The starting design is a 63-residue minibinder with three helices, set against a largely helical patch of a DUF4174 domain-containing protein from Nitrobacteraceae.

Target sequence: MRLRLLTTAILLGAIAMPPASSASPLEKYRWKHRLLVVTGPDDASARRQRRFYDAAKAGMTERQIILLEALDDGVSSHQVRAAVGTDGHRFKVYLIGKDGHTAFASQTPISADDLFKRVDAMPMRRDEMLRDRSKER

Starting design: MERLRRFLEREVRRMSFRQLMGFIRDLVAREDELEAAGGDPDEAAAVELAFEVIREVRSRPKK

Backbone model:
């Protein structure tokens, strides 16, 4: 009885919860935007990452990079942290490609030019640059 | 501050992409130094002004 109840509770808990949690808050960006996801406390590292992003905004917009900050204890931030798989205790930044795959993660802020080098090496970004060049002509 | 703003507007507008990226790195590094050392508030204001000028002059992508 107790073993069967424990097994049933685990299965029911998994069924009842995972489908909702697998609907990632990041899915709405898939195939449209790249994501720079910043997690951890709202500290000097988070501010430094925000500065890089905002100061290089033209290059971020060109590459369709959205900054997502999960720095507080709100529901939205919890969902974002769960989607990237972090507890949020320390600074961590993630670059997520348009395919939804995490291409890069770091425990220290990434500069704008280093970020752009990584994005510009992505196959889908290279295709975008080729299309844009032919439109410029 | 108006003389500094006009100077920064001219210089930032003139920068190549590489120069701009280097400038942004330098500004962030300088901001970190000022926070760590409790730096001169006039320097902190100048750094903030530089970020504002970059946003005003260089934030638009070409479409």

All structures and changes in binding described here are computed, and none is measured.

Binder helix 2 supplies most of the interface. Its F17, M21, I24 and V28 form a nonpolar stripe running from target F116 to F52 and R48. Binder R25 pairs with target D113 and D114, while binder E31, D32 and E35 face the target's arginine cluster of R47, R48 and R51. Helix 3 adds E48, F51 and I54 around target R51 and A55, and the binder's tail places S59 and P61 against target A58.

## Variant 1: M21V+E35Y

The predicted affinity of the M21V+E35Y variant comes out far behind that of its parent, the best design so far. On helix 2, M21 rests against target D113 and E35 forms a salt bridge with target R47. Valine shortens the first side chain and tyrosine removes the charge of the second. The variant cannot be placed reliably on the target, and either substitution could be responsible.

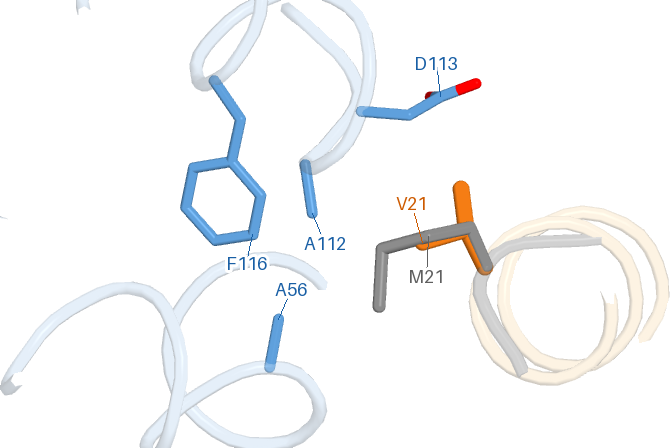
M21V overlaid on the parent's pose, with the old side chain in gray, the new one in orange, and target A56, A112, D113 and F116 in blue. Each close-up shows one of several predicted models, with close polar atoms joined by dashes; the discussion ignores those that don't recur across predictions.

## Variant 2: F17H+R58Y

The binder carrying F17H+R58Y is predicted to underperform the parent by a wide margin. F17 on helix 2 lies against target F116, and R58 on helix 3 just grazes target A58. Histidine is more polar than phenylalanine, while tyrosine replaces a flexible cation with a bulky ring. No dependable complex emerges to show which matters.

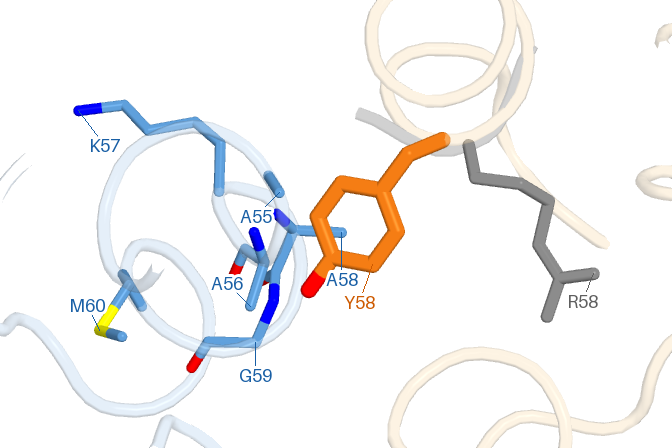
R58Y overlaid on the parent's pose, beside target residues A55 through M60.

## Variant 3: E31I+I54Q

Carrying E31I+I54Q, the binder is severely impaired in predicted binding relative to the parent. E31 on helix 2 forms salt bridges with target R47 and R51, which isoleucine cannot do. On helix 3, glutamine puts a polar amide where I54 meets the methyl group of target A55. Both are plausible mismatches, although the variant's own contacts are uncertain.

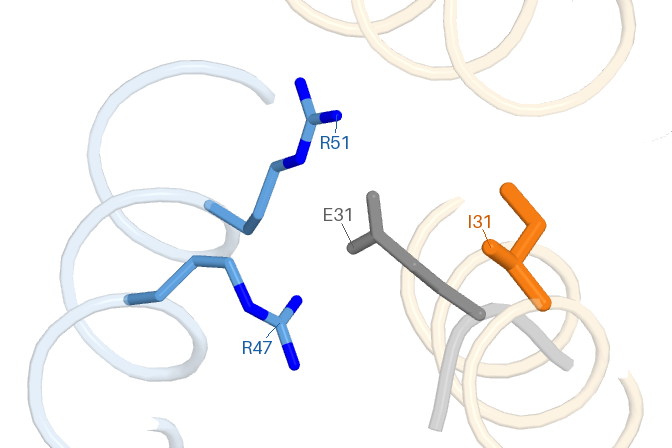
E31I overlaid on the parent's pose, with target R47 and R51.

## Variant 4: V28P+K63H

The computed verdict on V28P+K63H is much worsened binding. V28 sits against target R48 and F52, whereas K63, at the binder's end, has no lasting contact. The variant finds no convincing position on the target. Proline is the likelier cause, since it removes a backbone hydrogen bond within helix 2, but it is not tested alone.

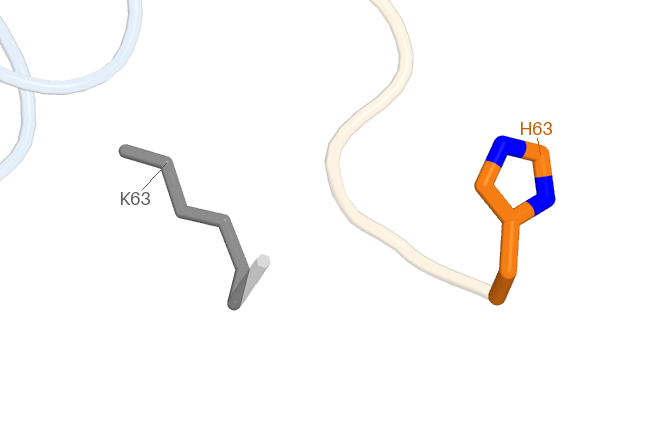
K63H overlaid on the parent's pose, with no target residue near enough to draw.

## Variant 5: R55V+K62R

R55V+K62R is predicted to be a better binder than the parent. On helix 3, R55 has no stable contact, but V55 settles against target D54. Tail position 62 stays free of the target with either side chain. A compact residue may fit this edge of the site better than a long, mobile one, though the gain belongs to the pair. This variant becomes the parent.

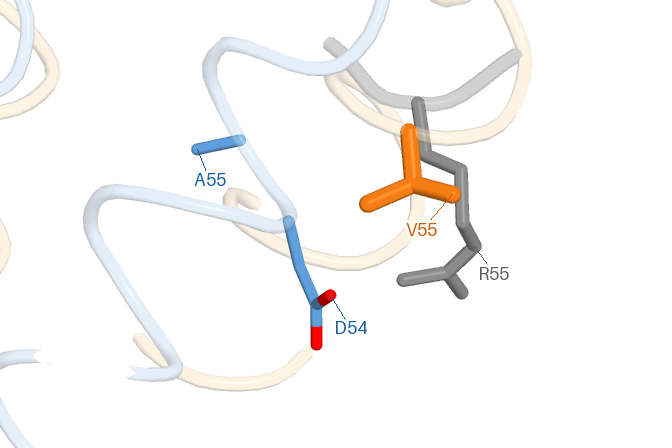
R55V with target D54 and A55.

## Variant 6: D32P+I54L

Under D32P+I54L, modelled affinity for the target goes down sharply, and no reliable complex forms. Proline removes the acid that pairs with target R47 and R48, and may also distort helix 2. Leucine keeps binder position 54 nonpolar but changes the shape offered to target A55. Their effects cannot be separated.

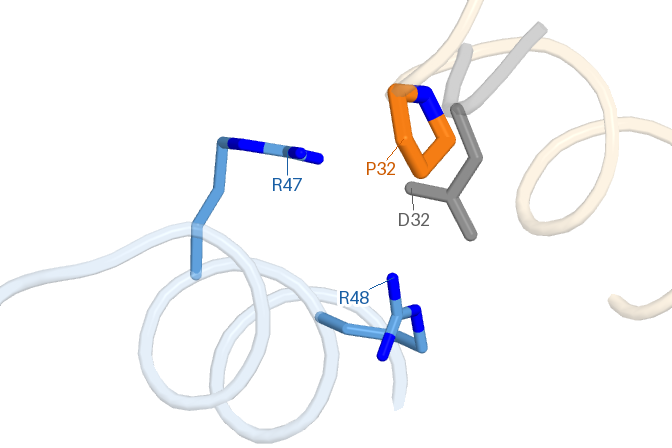
D32P overlaid on the parent's pose, with target R47 and R48.

## Variant 7: R25T+R62Y

Set against the parent, the computed affinity of R25T+R62Y comes out behind. R25 on helix 2 forms a salt bridge with target D113, whereas the short, neutral T25 only brushes target F52 and S111. Binder E31 also loses its bridge to target R47, and tail position 62 remains unengaged. The lost charge pairing, with little packing to replace it, may explain the decline.

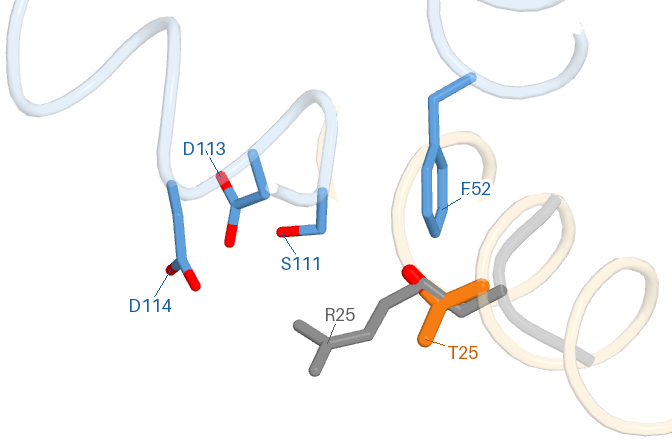
R25T with target F52, S111, D113 and D114.

## Variant 8: E2R+F17D

With E2R+F17D, the binder outperforms the parent in predicted binding. Position 2 on helix 1 has no persistent contact before or after. D17 gives up the contact that F17 makes with target F116, while binder M21 and I24 both gain packing against target A56. Helix 2 may be seating differently, but neither substitution can take the credit alone. Both are carried forward.

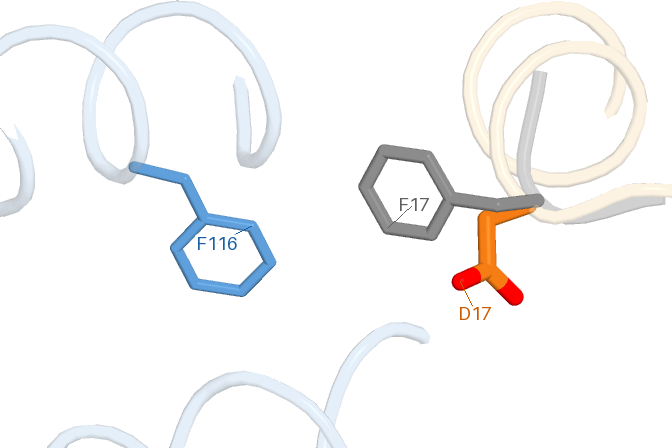
F17D with target F116.

## Variant 9: F51L+P61V

Relative to the parent, the binder carrying F51L+P61V is greatly impaired in modelled binding. F51 on helix 3 lies across target R51 and A55, and P61 in the tail meets target A58 and T61. Leucine offers less flat surface than the ring, and valine loosens a backbone that proline restrains. Either could contribute, but the variant's placement is too uncertain to tell.

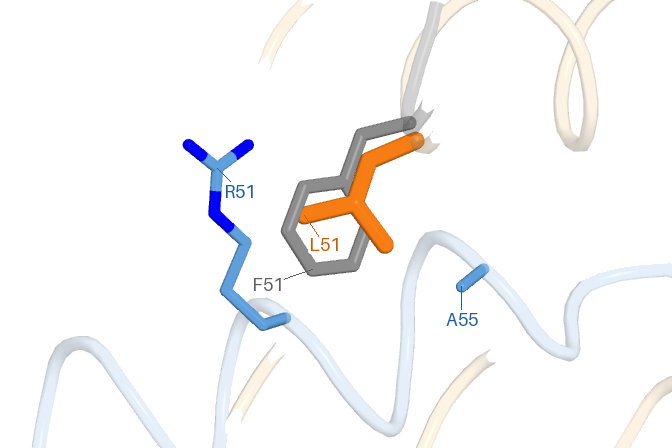
F51L overlaid on the parent's pose, with target R51 and A55.

## Variant 10: E11R+D32A

For E11R+D32A, the predicted verdict is improved binding. Position 11 on helix 1 holds no steady contact in either form. In this parent, D32 both touches target R48 and pairs with its charge, and A32 keeps only the packing. The contacts alone do not explain the gain, although alanine favors a helix more than aspartate does and is easier to bury. The pair joins the parent.

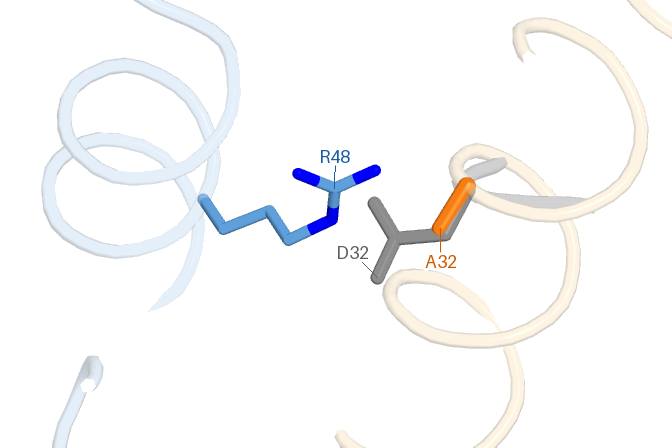
D32A with target R48.

## Variant 11: I24Y+S59W

I24Y+S59W is expected to be a far poorer binder than the parent. I24 on helix 2 nestles among target F52, A55 and A56, and S59 in the tail makes a backbone-to-backbone hydrogen bond with target A58. Both contacts suggest a close approach that large aromatic rings could obstruct, though there is no trustworthy bound structure to confirm crowding.

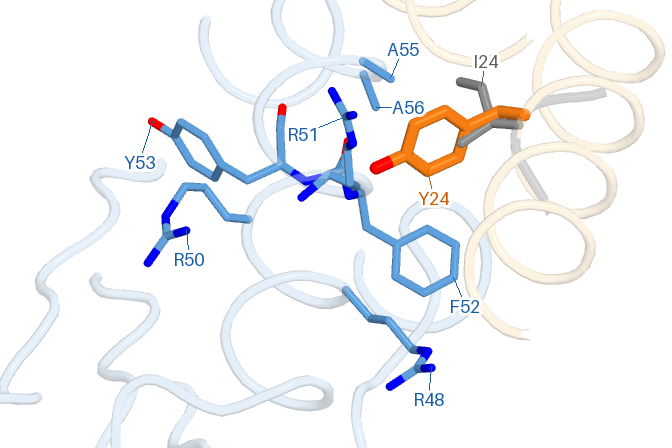
I24Y overlaid on the parent's pose, among target residues including R51, F52, A55 and A56.

## Variant 12: M21I+E48H

Under M21I+E48H, predicted affinity falls steeply. On helix 2, M21 contacts target A56 and D113, while the branched I21 keeps D113 and trades A56 for F116. On helix 3, the salt bridge from E48 to target R51 dwindles to a glancing touch from the mostly neutral H48. The lost charge pair, the altered packing or both may account for the drop.

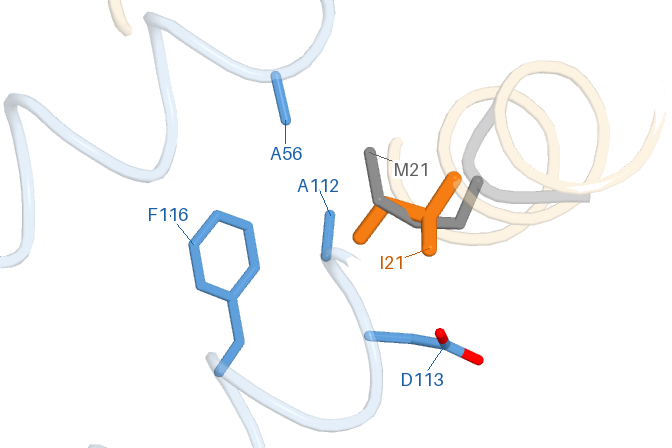
M21I with target A56, A112, D113 and F116.

## Variant 13: E35D+R60P

The modelled affinity of E35D+R60P comes out about even with the parent's. The shorter D35 scarcely reaches target R47, losing the salt bridge. In the tail, R60 only skims target A58, whereas P60 rests against target K57, A58 and T61. Meanwhile, binder S59 loses its hydrogen bond and P61 its contact with target T61. Gains and losses may cancel, and the parent is kept.

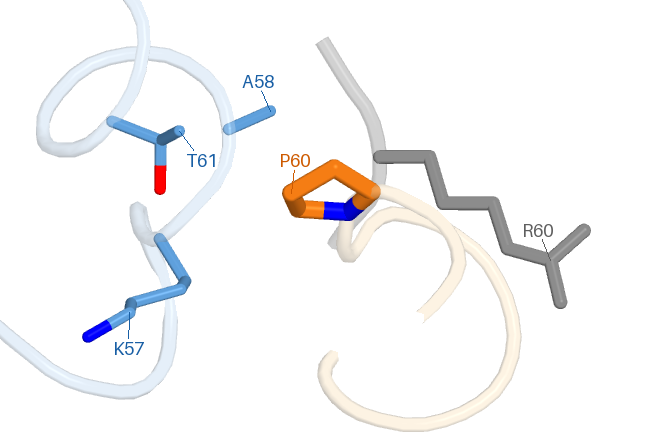
R60P with target K57, A58 and T61.

## Variant 14: E35S+R58K

The binder bearing E35S+R58K falls far short of the parent in computed binding. Serine cannot reproduce the salt bridge from E35 to target R47, while lysine preserves the charge of R58, which only lightly touches target A58. With no credible complex, the cause stays open. Since D35 is tolerated without the bridge, negative charge near the target's arginines may matter more than the bridge itself.

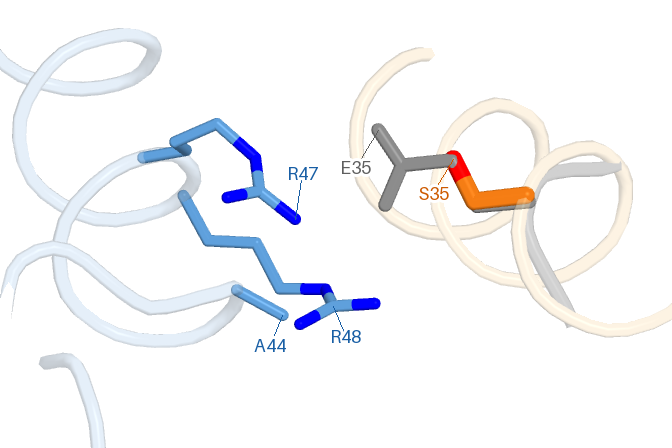
E35S overlaid on the parent's pose, with target A44, R47 and R48.

## Variant 15: R25Y+E35D

R25Y+E35D is predicted to bind on par with the parent. R25 hydrogen-bonds to target S111 and pairs with D113 and D114, whereas Y25 lies against target F52 and S111. D35 again makes only marginal contact with target R47, and binder M21 shifts from target A56 to F116. The ring may make up for the lost polar contacts in a way that threonine cannot. Neither substitution is adopted.

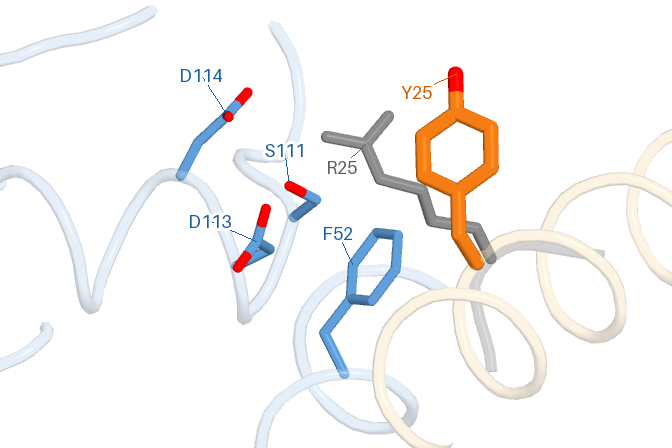
R25Y with target F52, S111, D113 and D114.

## Variant 16: E43D+R60K

Under E43D+R60K, expected affinity holds about steady. Position 43 on helix 3 has no regular target contact with either acid, and K60 grazes target A58 much as R60 does. Binder M21 gains contact with target F116, to no evident benefit. The result fits charge-preserving changes at peripheral positions, and the parent stands.

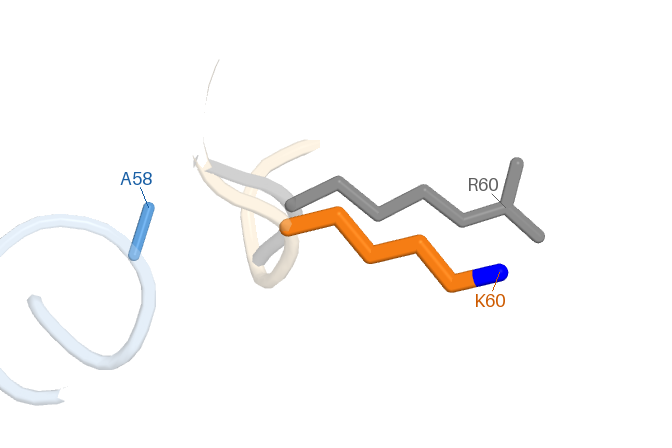
R60K with target A58.

## The best design and what the target favors

The best design is variant 10, which carries E2R+E11R+F17D+D32A+R55V+K62R. It is predicted to bind far better than the starting design, and its interface is modelled with confidence.

Final sequence: MRRLRRFLERRVRRMSDRQLMGFIRDLVAREAELEAAGGDPDEAAAVELAFEVIVEVRSRPRK

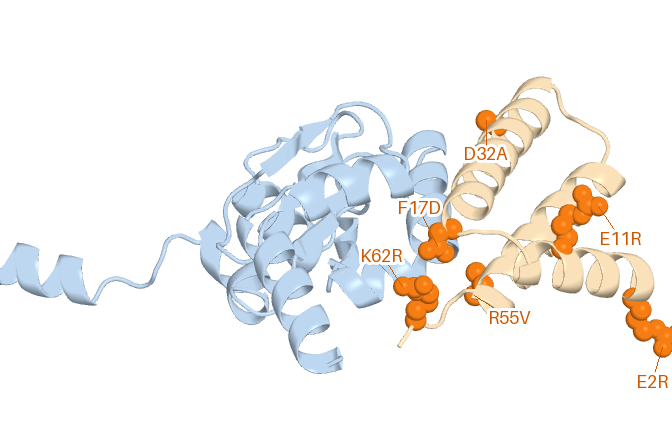
The final complex, with the target in pale blue, the binder in pale orange, and side chains that differ from the start as orange spheres.

The predictions favor a nonpolar center, with binder M21, I24, V28, F51 and I54 covering the surface around target F52, A55 and A56. Beside it, they favor acids at binder positions 31, 35 and 48, facing target R47 and R51. Position 32 need not be acidic, as alanine serves against target R48, and position 17 need not be aromatic. Position 25 suits arginine, which reaches target D113 and D114, or tyrosine, which leans on target F52. In the tail, the S59 backbone and the P61 ring hold the edge at target A58 and T61.

Because every substitution comes with a partner, the warnings are inferences. The predictions disfavor proline within helix 2, large rings at positions 24 and 59, beta-branched residues at 21 and 25, and neutral replacements for the acids at 31, 35 and 48. Even modest changes to binder F51, I54, R58 or P61 deserve caution, since every variant altering one of them is predicted to bind far worse.